Fitting a minibinder to a Streptomyces acyl carrier protein

The site on this Streptomyces acyl carrier protein sets exposed leucines among acidic and basic side chains. A binder must cover the nonpolar surface without leaving nearby charges short of water or partners. The candidate is a helical minibinder of 77 residues. All structures here are models, and every verdict on binding comes from a calculation on the modelled interface, not from an experiment.

Target sequence: MISQEFTLDTLRDILRQSAGEPEHLPPDSEIAECTFEDIGYDSLARLEACGRIEREYGVSIDAELLRGTATPAELLAAVNGQLVQRVAS

Starting binder: SNEYLDEFVEAFLKGDDEKIKKILEKLGFSDESIKTFMKKLEELKKKFPPDDLEKGVRLFYPLAVDDYFRKMEKENQ

Co-folded model of the target and the binder:
Amino acid sequence: MISQEFTLDTLRDILRQSAGEPEHLPPDSEIAECTFEDIGYDSLARLEACGRIEREYGVSIDAELLRGTATPAELLAAVNGQLVQRVAS
Amino acid sequence: SNEYLDEFVEAFLKGDDEKIKKILEKLGFSDESIKTFMKKLEELKKKFPPDDLEKGVRLFYPLAVDDYFRKMEKENQ
């Protein structure tokens, strides 16, 4: 049975497919709270990943979550918040 | 709102690279940064379906410009 949760591992897979792996990736324990710009994902990578997430999960991602100062944790929370609302209804 | 957004989008959709470069020059981009920006625009054209190009560039432009100025601010500290 496929989980409805959008995970950090899935987000990393989508970003890797869009832009490849950053040369100096932060440790797994820290990456969720690092900004996208500090991780090394540029605006094009973030935009492409966003489109894939919206299509795959049927969600709408606020453009503010695509800023370089946004974090994976913020994006995960926003996507999962929509998925939880859909299941609970 | 971001300066020159509508003008930039129109120039991109028309393939008017000289207009795009002029806008970036007005914003203060260096020649090297303009070359990098133009490469990202070519990647955008390859990655987005034609029907999505206007939406894509309209979202991309303010994000990319903000990224650039944040980078410049950090390098000048």
């Amino acid at each position: 049975m496929i989980s409805q949760e959008f995970t950090l591992d899935t987000l990393r897979d989508i970003l890797r497919q869009s832009a490849g792996e950053p040369e100096h990736l932060p440790p797994d324990s820290e990456i969720a709270e690092c900004t996208f710009e500090d991780i090394g994902y540029d605006s094009l990578a973030r935009l492409e990943a966003c489109g894939r997430i919206e299509r795959e999960y049927g969600v709408s991602i606020d453009a503010e979550l695509l800023r370089g100062t946004a974090t994976p944790a913020e994006l995960l929370a926003a996507v999962n918040g929509q998925l939880v609302q859909r299941v609970a209804s | 709102s971001n300066e020159y957004l509508d003008e930039f989008v129109e120039a991109f959709l028309k393939g008017d690279d000289e207009k795009i470069k002029k806008i970036l020059e007005k914003l203060g981009f260096s020649d090297e940064s303009i070359k990098t920006f133009m490469k990202k625009l070519e990647e955008l054209k390859k990655k987005f379906p034609p029907d999505d190009l206007e939406k894509g560039v309209r979202l991309f432009y303010p994000l990319a410009v903000d990224d650039y100025f944040r980078k410049m601010e950090k390098e000048n500290q």

The binder's third and fourth helices, with the loop between them, face the target's S43, L44 and L47 and the charged residues around them. Each round mutates the best design so far, called the baseline, and is compared with it. Mutations always refer to the binder.

Round 1 combines L44F, L59K, D67S and K74R. The binder's two leucines rest on the target's L44 and L47, respectively. Its D67 pairs with target R46 and hydrogen-bonds to the S43 backbone, while its K74 pairs with target E37 and D38. Predicted affinity falls sharply. K59 reaches the target's E54, but S67 has no steady partner and R74 keeps only E37. The lost R46 pairing is one suspect among several.

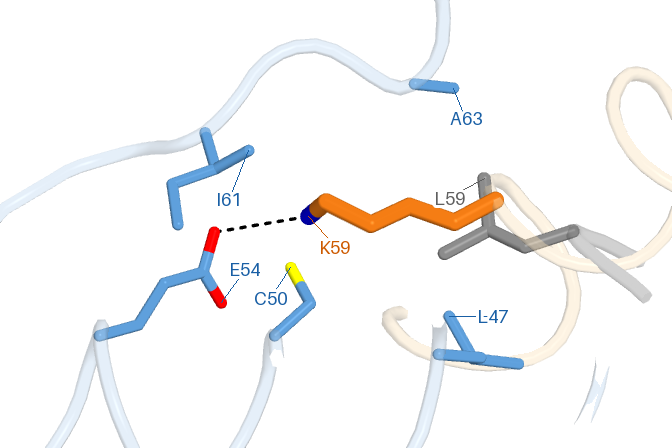
L59K beside target L47, C50, E54 and A63, with the old side chain in gray, the new one in orange and target residues in blue. Only one of the repeated predictions is pictured each time, with dashes for its possible hydrogen bonds; the text goes by what most predictions agree on, which may be fewer bonds.

Round 2 makes D67N alone, changing the aspartate that pairs with target R46 and lies near the like charge of target E37. Predicted binding is much weaker, and the binder cannot be placed with confidence. Asparagine is nearly the same size but neutral, so the attraction to R46 probably outweighs any repulsion from E37.

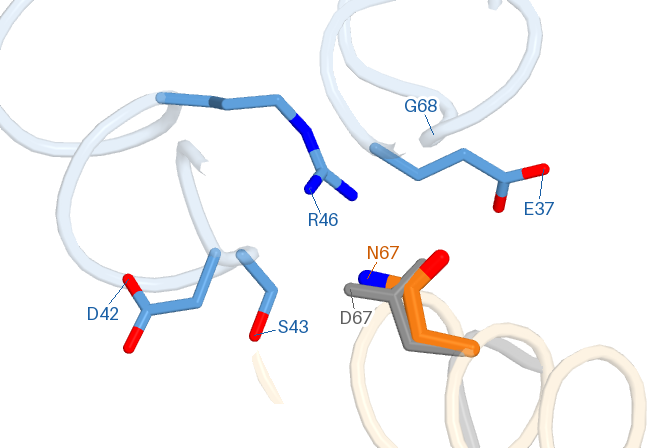
D67N, laid onto the earlier design's pose, near target E37, S43 and R46.

Round 3 tries K40I, L44W and G56W. The lysine forms a salt bridge with target D42, the leucine meets target L44, and the glycine only grazes target L47. The set is predicted to be highly damaging. I40 loses steady contact, while the tryptophans lie against the target's two leucines. Their bulk may hinder a close fit, though the mutations cannot be judged separately.

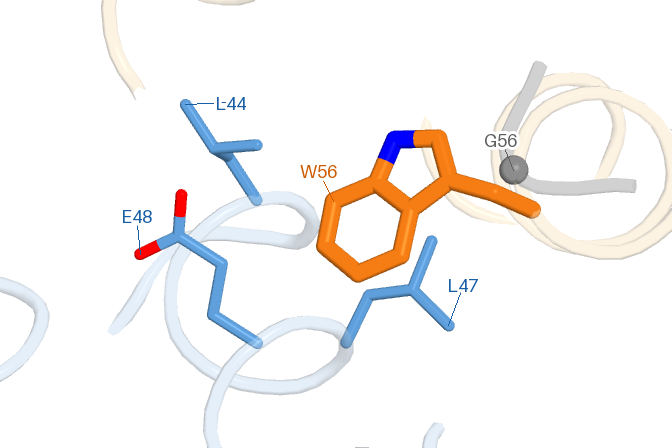
G56W with target L44, L47 and E48.

Round 4 brings K40D, L59I and M72V. The lysine pairs with target D42, the leucine covers target L47, and the methionine has no steady contact. Predicted affinity rises, and this design becomes the baseline. D40 lies against target L44 despite the like charge of D42 nearby, so the old salt bridge is evidently dispensable. I59 stays on L47, now joined by the binder's F60. Better nonpolar packing there is a possible explanation, but no mutation can be credited individually.

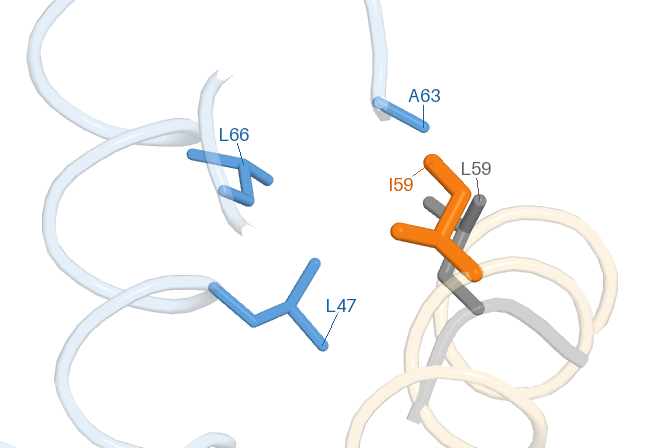
L59I with target L47, A63 and L66.

Round 5 introduces L44I, K55R, G56A and K74R. In the baseline, the binder's L44 and G56 only brush the target's leucines, while its K55 and K74 pair with target E54 and E37. The modelled interface improves, and all four mutations are carried forward. I44 settles against both target L44 and L47, A56 still only skims L47, and the arginines keep both salt bridges. The branched isoleucine may suit the two leucines better, although the gain belongs to the set.

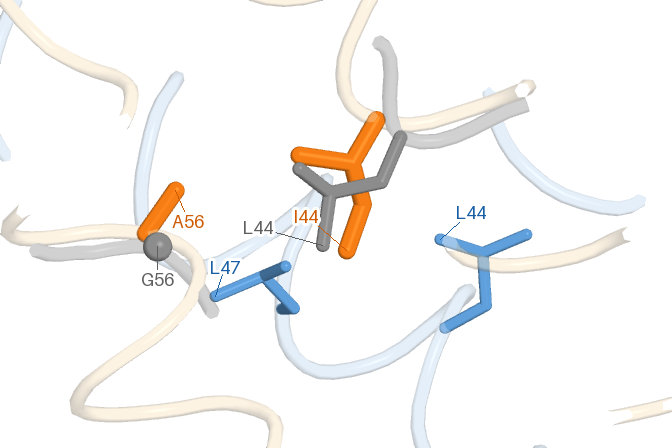
L44I and G56A facing target L44 and L47.

Round 6 tests E43K, F48H, D52Q and D67F. The binder's E43 leans on target L44, its F48 covers L47 and E48, its D52 lightly touches target R55, and its D67 pairs with R46. Predicted binding is far weaker, with no reliable placement. Losing the charge at position 67 could suffice, as round 2 suggests, so little is learned about the other mutations.

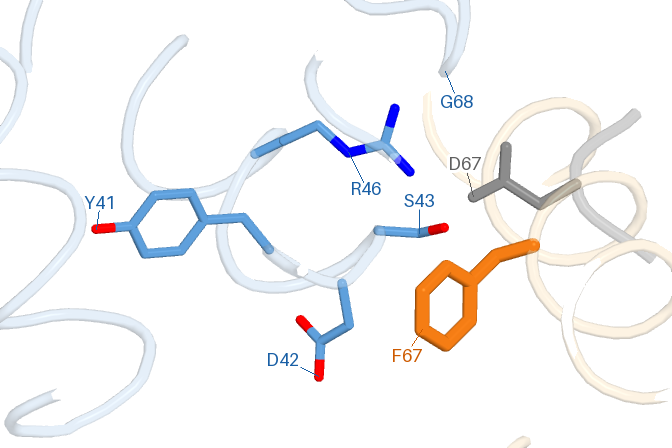
D67F near target D42, S43 and R46.

Round 7 makes I44Y, A56F and A64Y. The isoleucine spans target L44 and L47, and the alanines just reach target L47 and S43, respectively. The combination is predicted to be deleterious. Y44 keeps both leucines and F56 lies on target L47 and G51, but the binder's D40 and E43 leave L44, and its F60 leaves S43. As in round 3, large rings may crowd their neighbors off the surface.

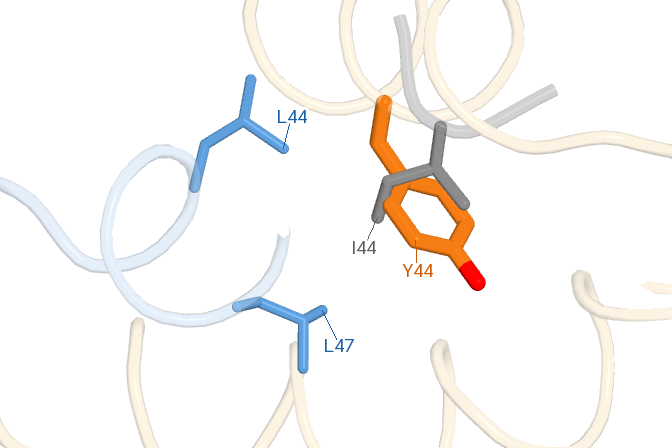
I44Y against target L44 and L47.

Round 8 combines D40W, I44V, F60L and D67E. The first three original side chains all touch target L44, with I44 and F60 also on L47, and D67 engages target R46 and the S43 backbone. The modelled interface deteriorates greatly. W40 gains a hydrogen bond to target D42 and L60 keeps the same partners, but V44 no longer reaches L47, and the binder's R55 loses target E54. E67 retains the R46 salt bridge without the backbone hydrogen bond. Keeping that charge is not enough here, perhaps because the geometry or surrounding packing suffers.

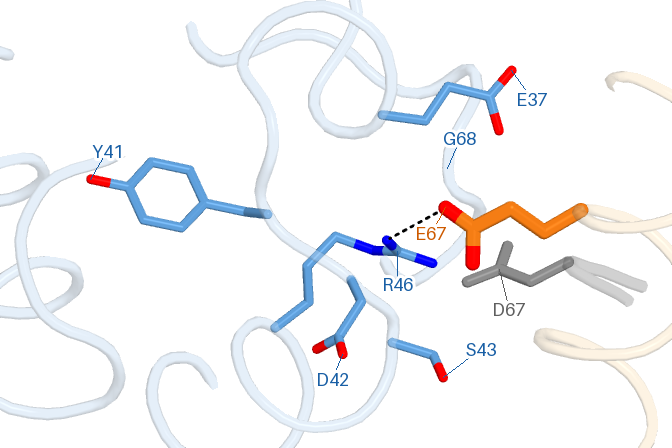
D67E with target E37, S43 and R46.

Round 9 tries L5I, R55K, P62I and R74K. The leucine and proline have no steady target contacts, and the arginines pair with target E54 and E37. The set is predicted to be neutral, so the baseline stands. The lysines preserve both pairings, I62 meets target A63, and the binder's D66 picks up target R67, while its D67 loses the S43 backbone hydrogen bond. Gains and losses may cancel.

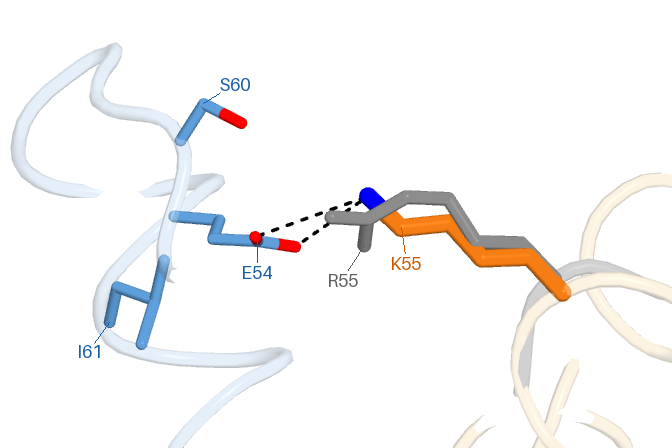
R55K near target E54, S60 and I61.

Round 10 makes D52E, lengthening an aspartate that scarcely reaches the target's R55. Predicted affinity is essentially unchanged, and the mutation is not kept. The glutamate does form a salt bridge with that arginine, but a pair at the rim may gain little over contact with water.

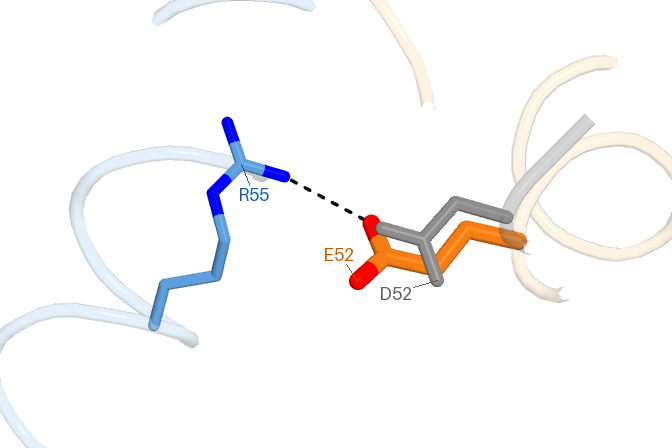
D52E and the target's R55.

Round 11 brings E43D, F60L, A64L and D67A. The glutamate touches target L44, the phenylalanine covers S43, L44 and L47, the alanine grazes S43, and the aspartate pairs with R46. Predicted affinity drops steeply, and no trustworthy arrangement emerges. Alanine cannot complement the target's arginine, which probably contributes, though three other mutations accompany it.

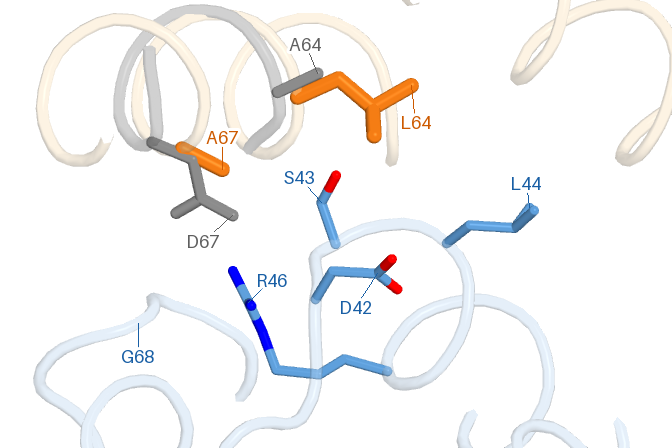
D67A and A64L, laid onto the earlier design's pose, near target S43, L44 and R46.

Round 12 tests E43D, F60Y, L63M and D67V. The binder's L63 rests on target L66, and the other three have the partners just described. The mutations are predicted to be strongly deleterious. M63 spreads over target S43, R46, L47 and L66, but Y60 gives up L44 and V67 hardly meets R46. Broader nonpolar contact apparently fails to make up for these losses.

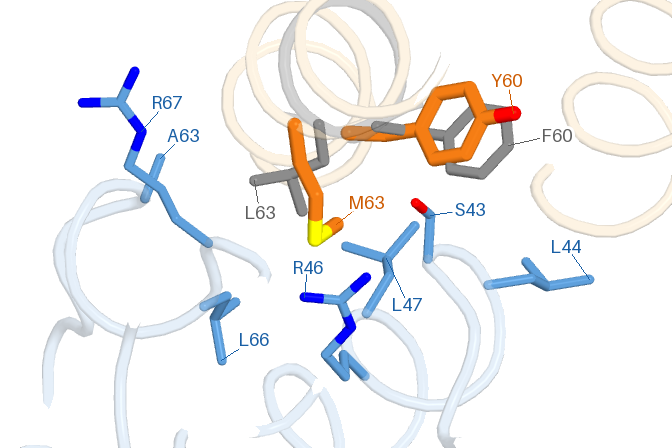
L63M and F60Y among target S43, L44, R46, L47 and L66.

Round 13 makes E43T alone, replacing the glutamate that leans on target L44. It is predicted to be tolerated, without a gain, and the baseline is retained. Threonine touches the same leucine, suggesting that this contact needs no negative charge.

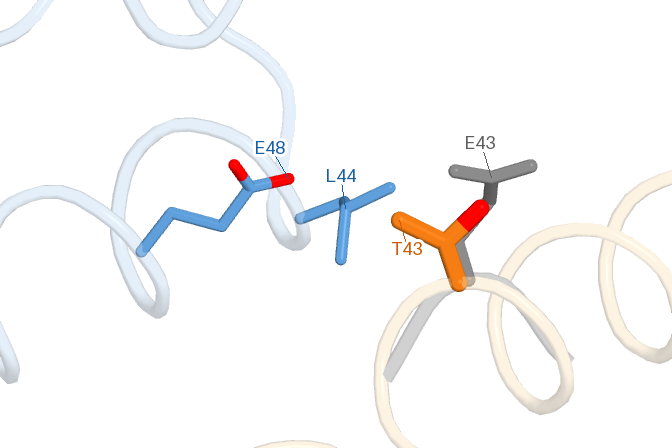
E43T beside target L44 and E48.

Round 14 combines E43V, F48W and R70N. The glutamate meets target L44, the phenylalanine covers L47 and E48, and the arginine pairs with E37 while lying against T69. Predicted binding is much weaker. V43 holds its contact and W48 adds target L44, but N70 loses the salt bridge and only brushes T69. The short, neutral asparagine is a plausible cause, as is the larger ring at position 48.

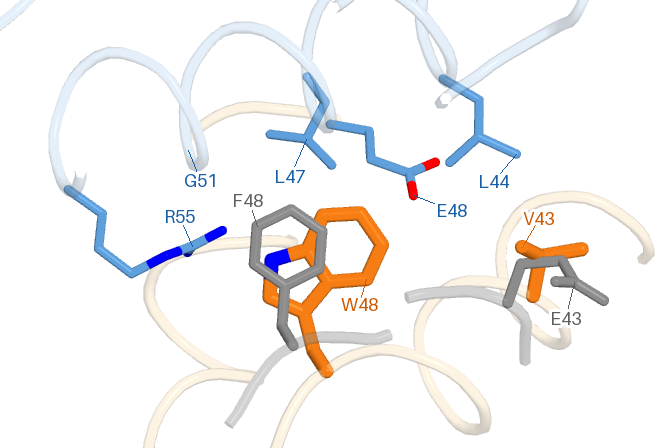
F48W and E43V with target L44, L47 and E48.

Round 15 introduces D40V, E43K and F48L. Both acids rest on target L44, and the phenylalanine on L47 and E48. The modelled interface deteriorates markedly. V40 and K43 remain on L44, whereas L48 has no steady contact. Leucine may lack the reach and flat face needed from this loop, although the other mutations could share the cost.

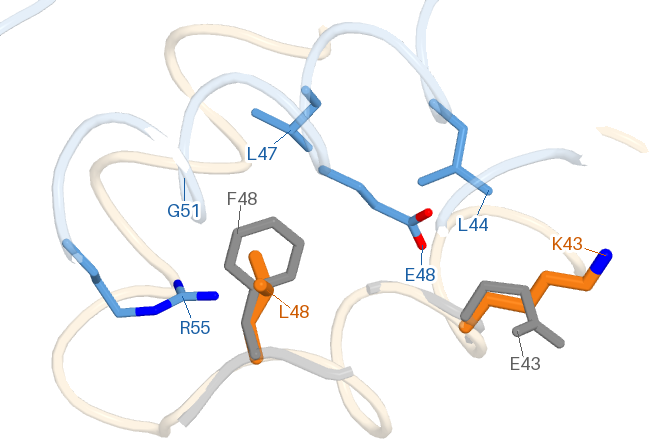
F48L and E43K with target L44, L47 and E48.

Round 16 makes P62I alone, replacing a fourth-helix proline with no steady target contact. It is predicted to be beneficial and joins the baseline. I62 lies against target A63. The binder's D66 pairs with target R67, its R55 hydrogen-bonds to the I61 backbone, and its A56 closes onto L47, though its D67 loses the S43 hydrogen bond. Isoleucine adds nonpolar surface and restores a backbone NH, which may help the helix settle. In round 9, the accompanying mutations may have masked this benefit.

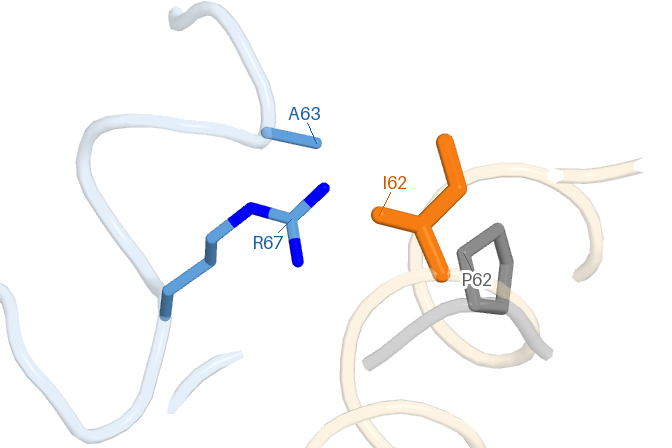
P62I near target A63 and R67.

Round 17 tries D40L, E43W, R55Y and R74K. The acids touch target L44. The binder's R55 pairs with target E54 and hydrogen-bonds to S60 and the I61 backbone, and its R74 pairs with E37. Predicted affinity falls a long way, leaving the binder's position uncertain. Tyrosine cannot replace the arginine's charge, a likely cost, but there are no dependable contacts to confirm this.

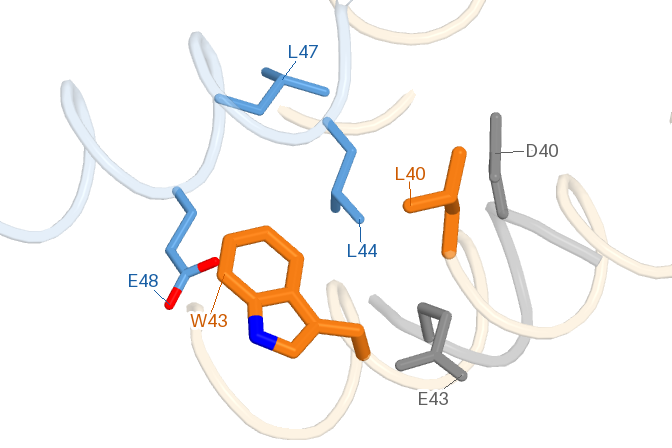
E43W and D40L near target L44, L47 and E48.

Round 18 makes E43D, shortening the glutamate that rests on target L44. Predicted binding is about the same, and the mutation is not adopted. The aspartate only skims the leucine, while the binder's D52 pairs with target R55. As with threonine, the result suggests that position 43 has some latitude.

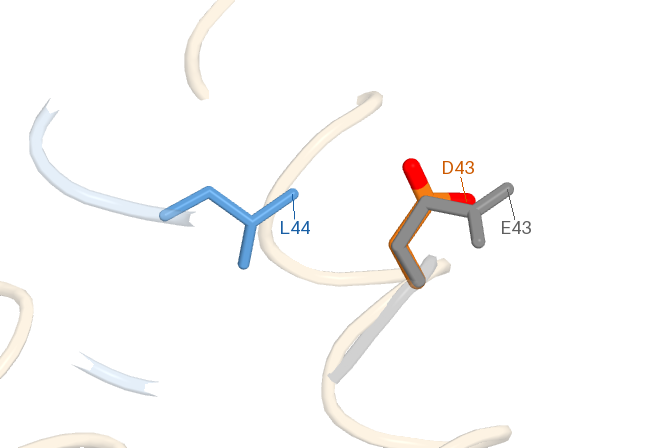
E43D beside target L44.

The best design is the one from round 16, carrying K40D, L44I, K55R, G56A, L59I, P62I, M72V and K74R. Its interface is modelled with confidence, and its predicted binding is far stronger than that of the starting binder.

Final binder: SNEYLDEFVEAFLKGDDEKIKKILEKLGFSDESIKTFMKDLEEIKKKFPPDDLERAVRIFYILAVDDYFRKVERENQ

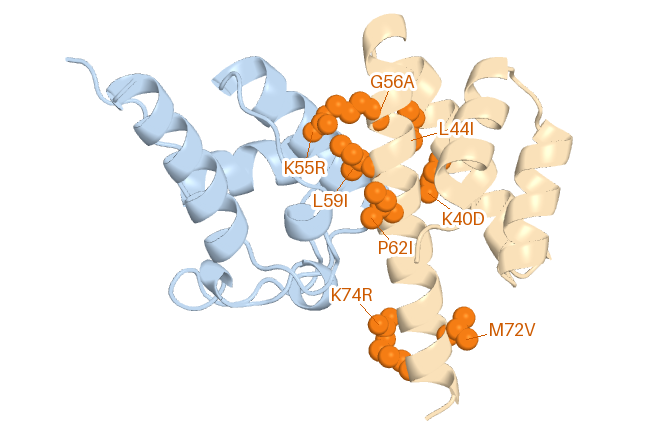
The whole final complex, with the target pale blue, the binder pale orange and side chains that differ from the start as orange spheres.

The predictions favor a closely fitted nonpolar center. The binder's I44, F48, A56, I59 and F60 cover the target's L47, with I44 and F60 also on L44, while its I62 meets target A63 and its L63 meets L66. Designs with aromatic rings at positions 44 or 56, or without phenylalanine at 48 or 60, all have weaker predicted binding, though each carries other mutations too.

Around that center, the predictions favor complementary charges. The clearest case is aspartate at binder position 67 facing target R46, where even asparagine alone is predicted to be very damaging. The preferred pattern also has basic residues at position 55 for target E54 and at 70 and 74 for target E37, with aspartate at 66 for target R67. Positions 43 and 52 accept modest changes. The models argue against trading these charge pairs for bulk, or assuming that an extra contact makes a better interface.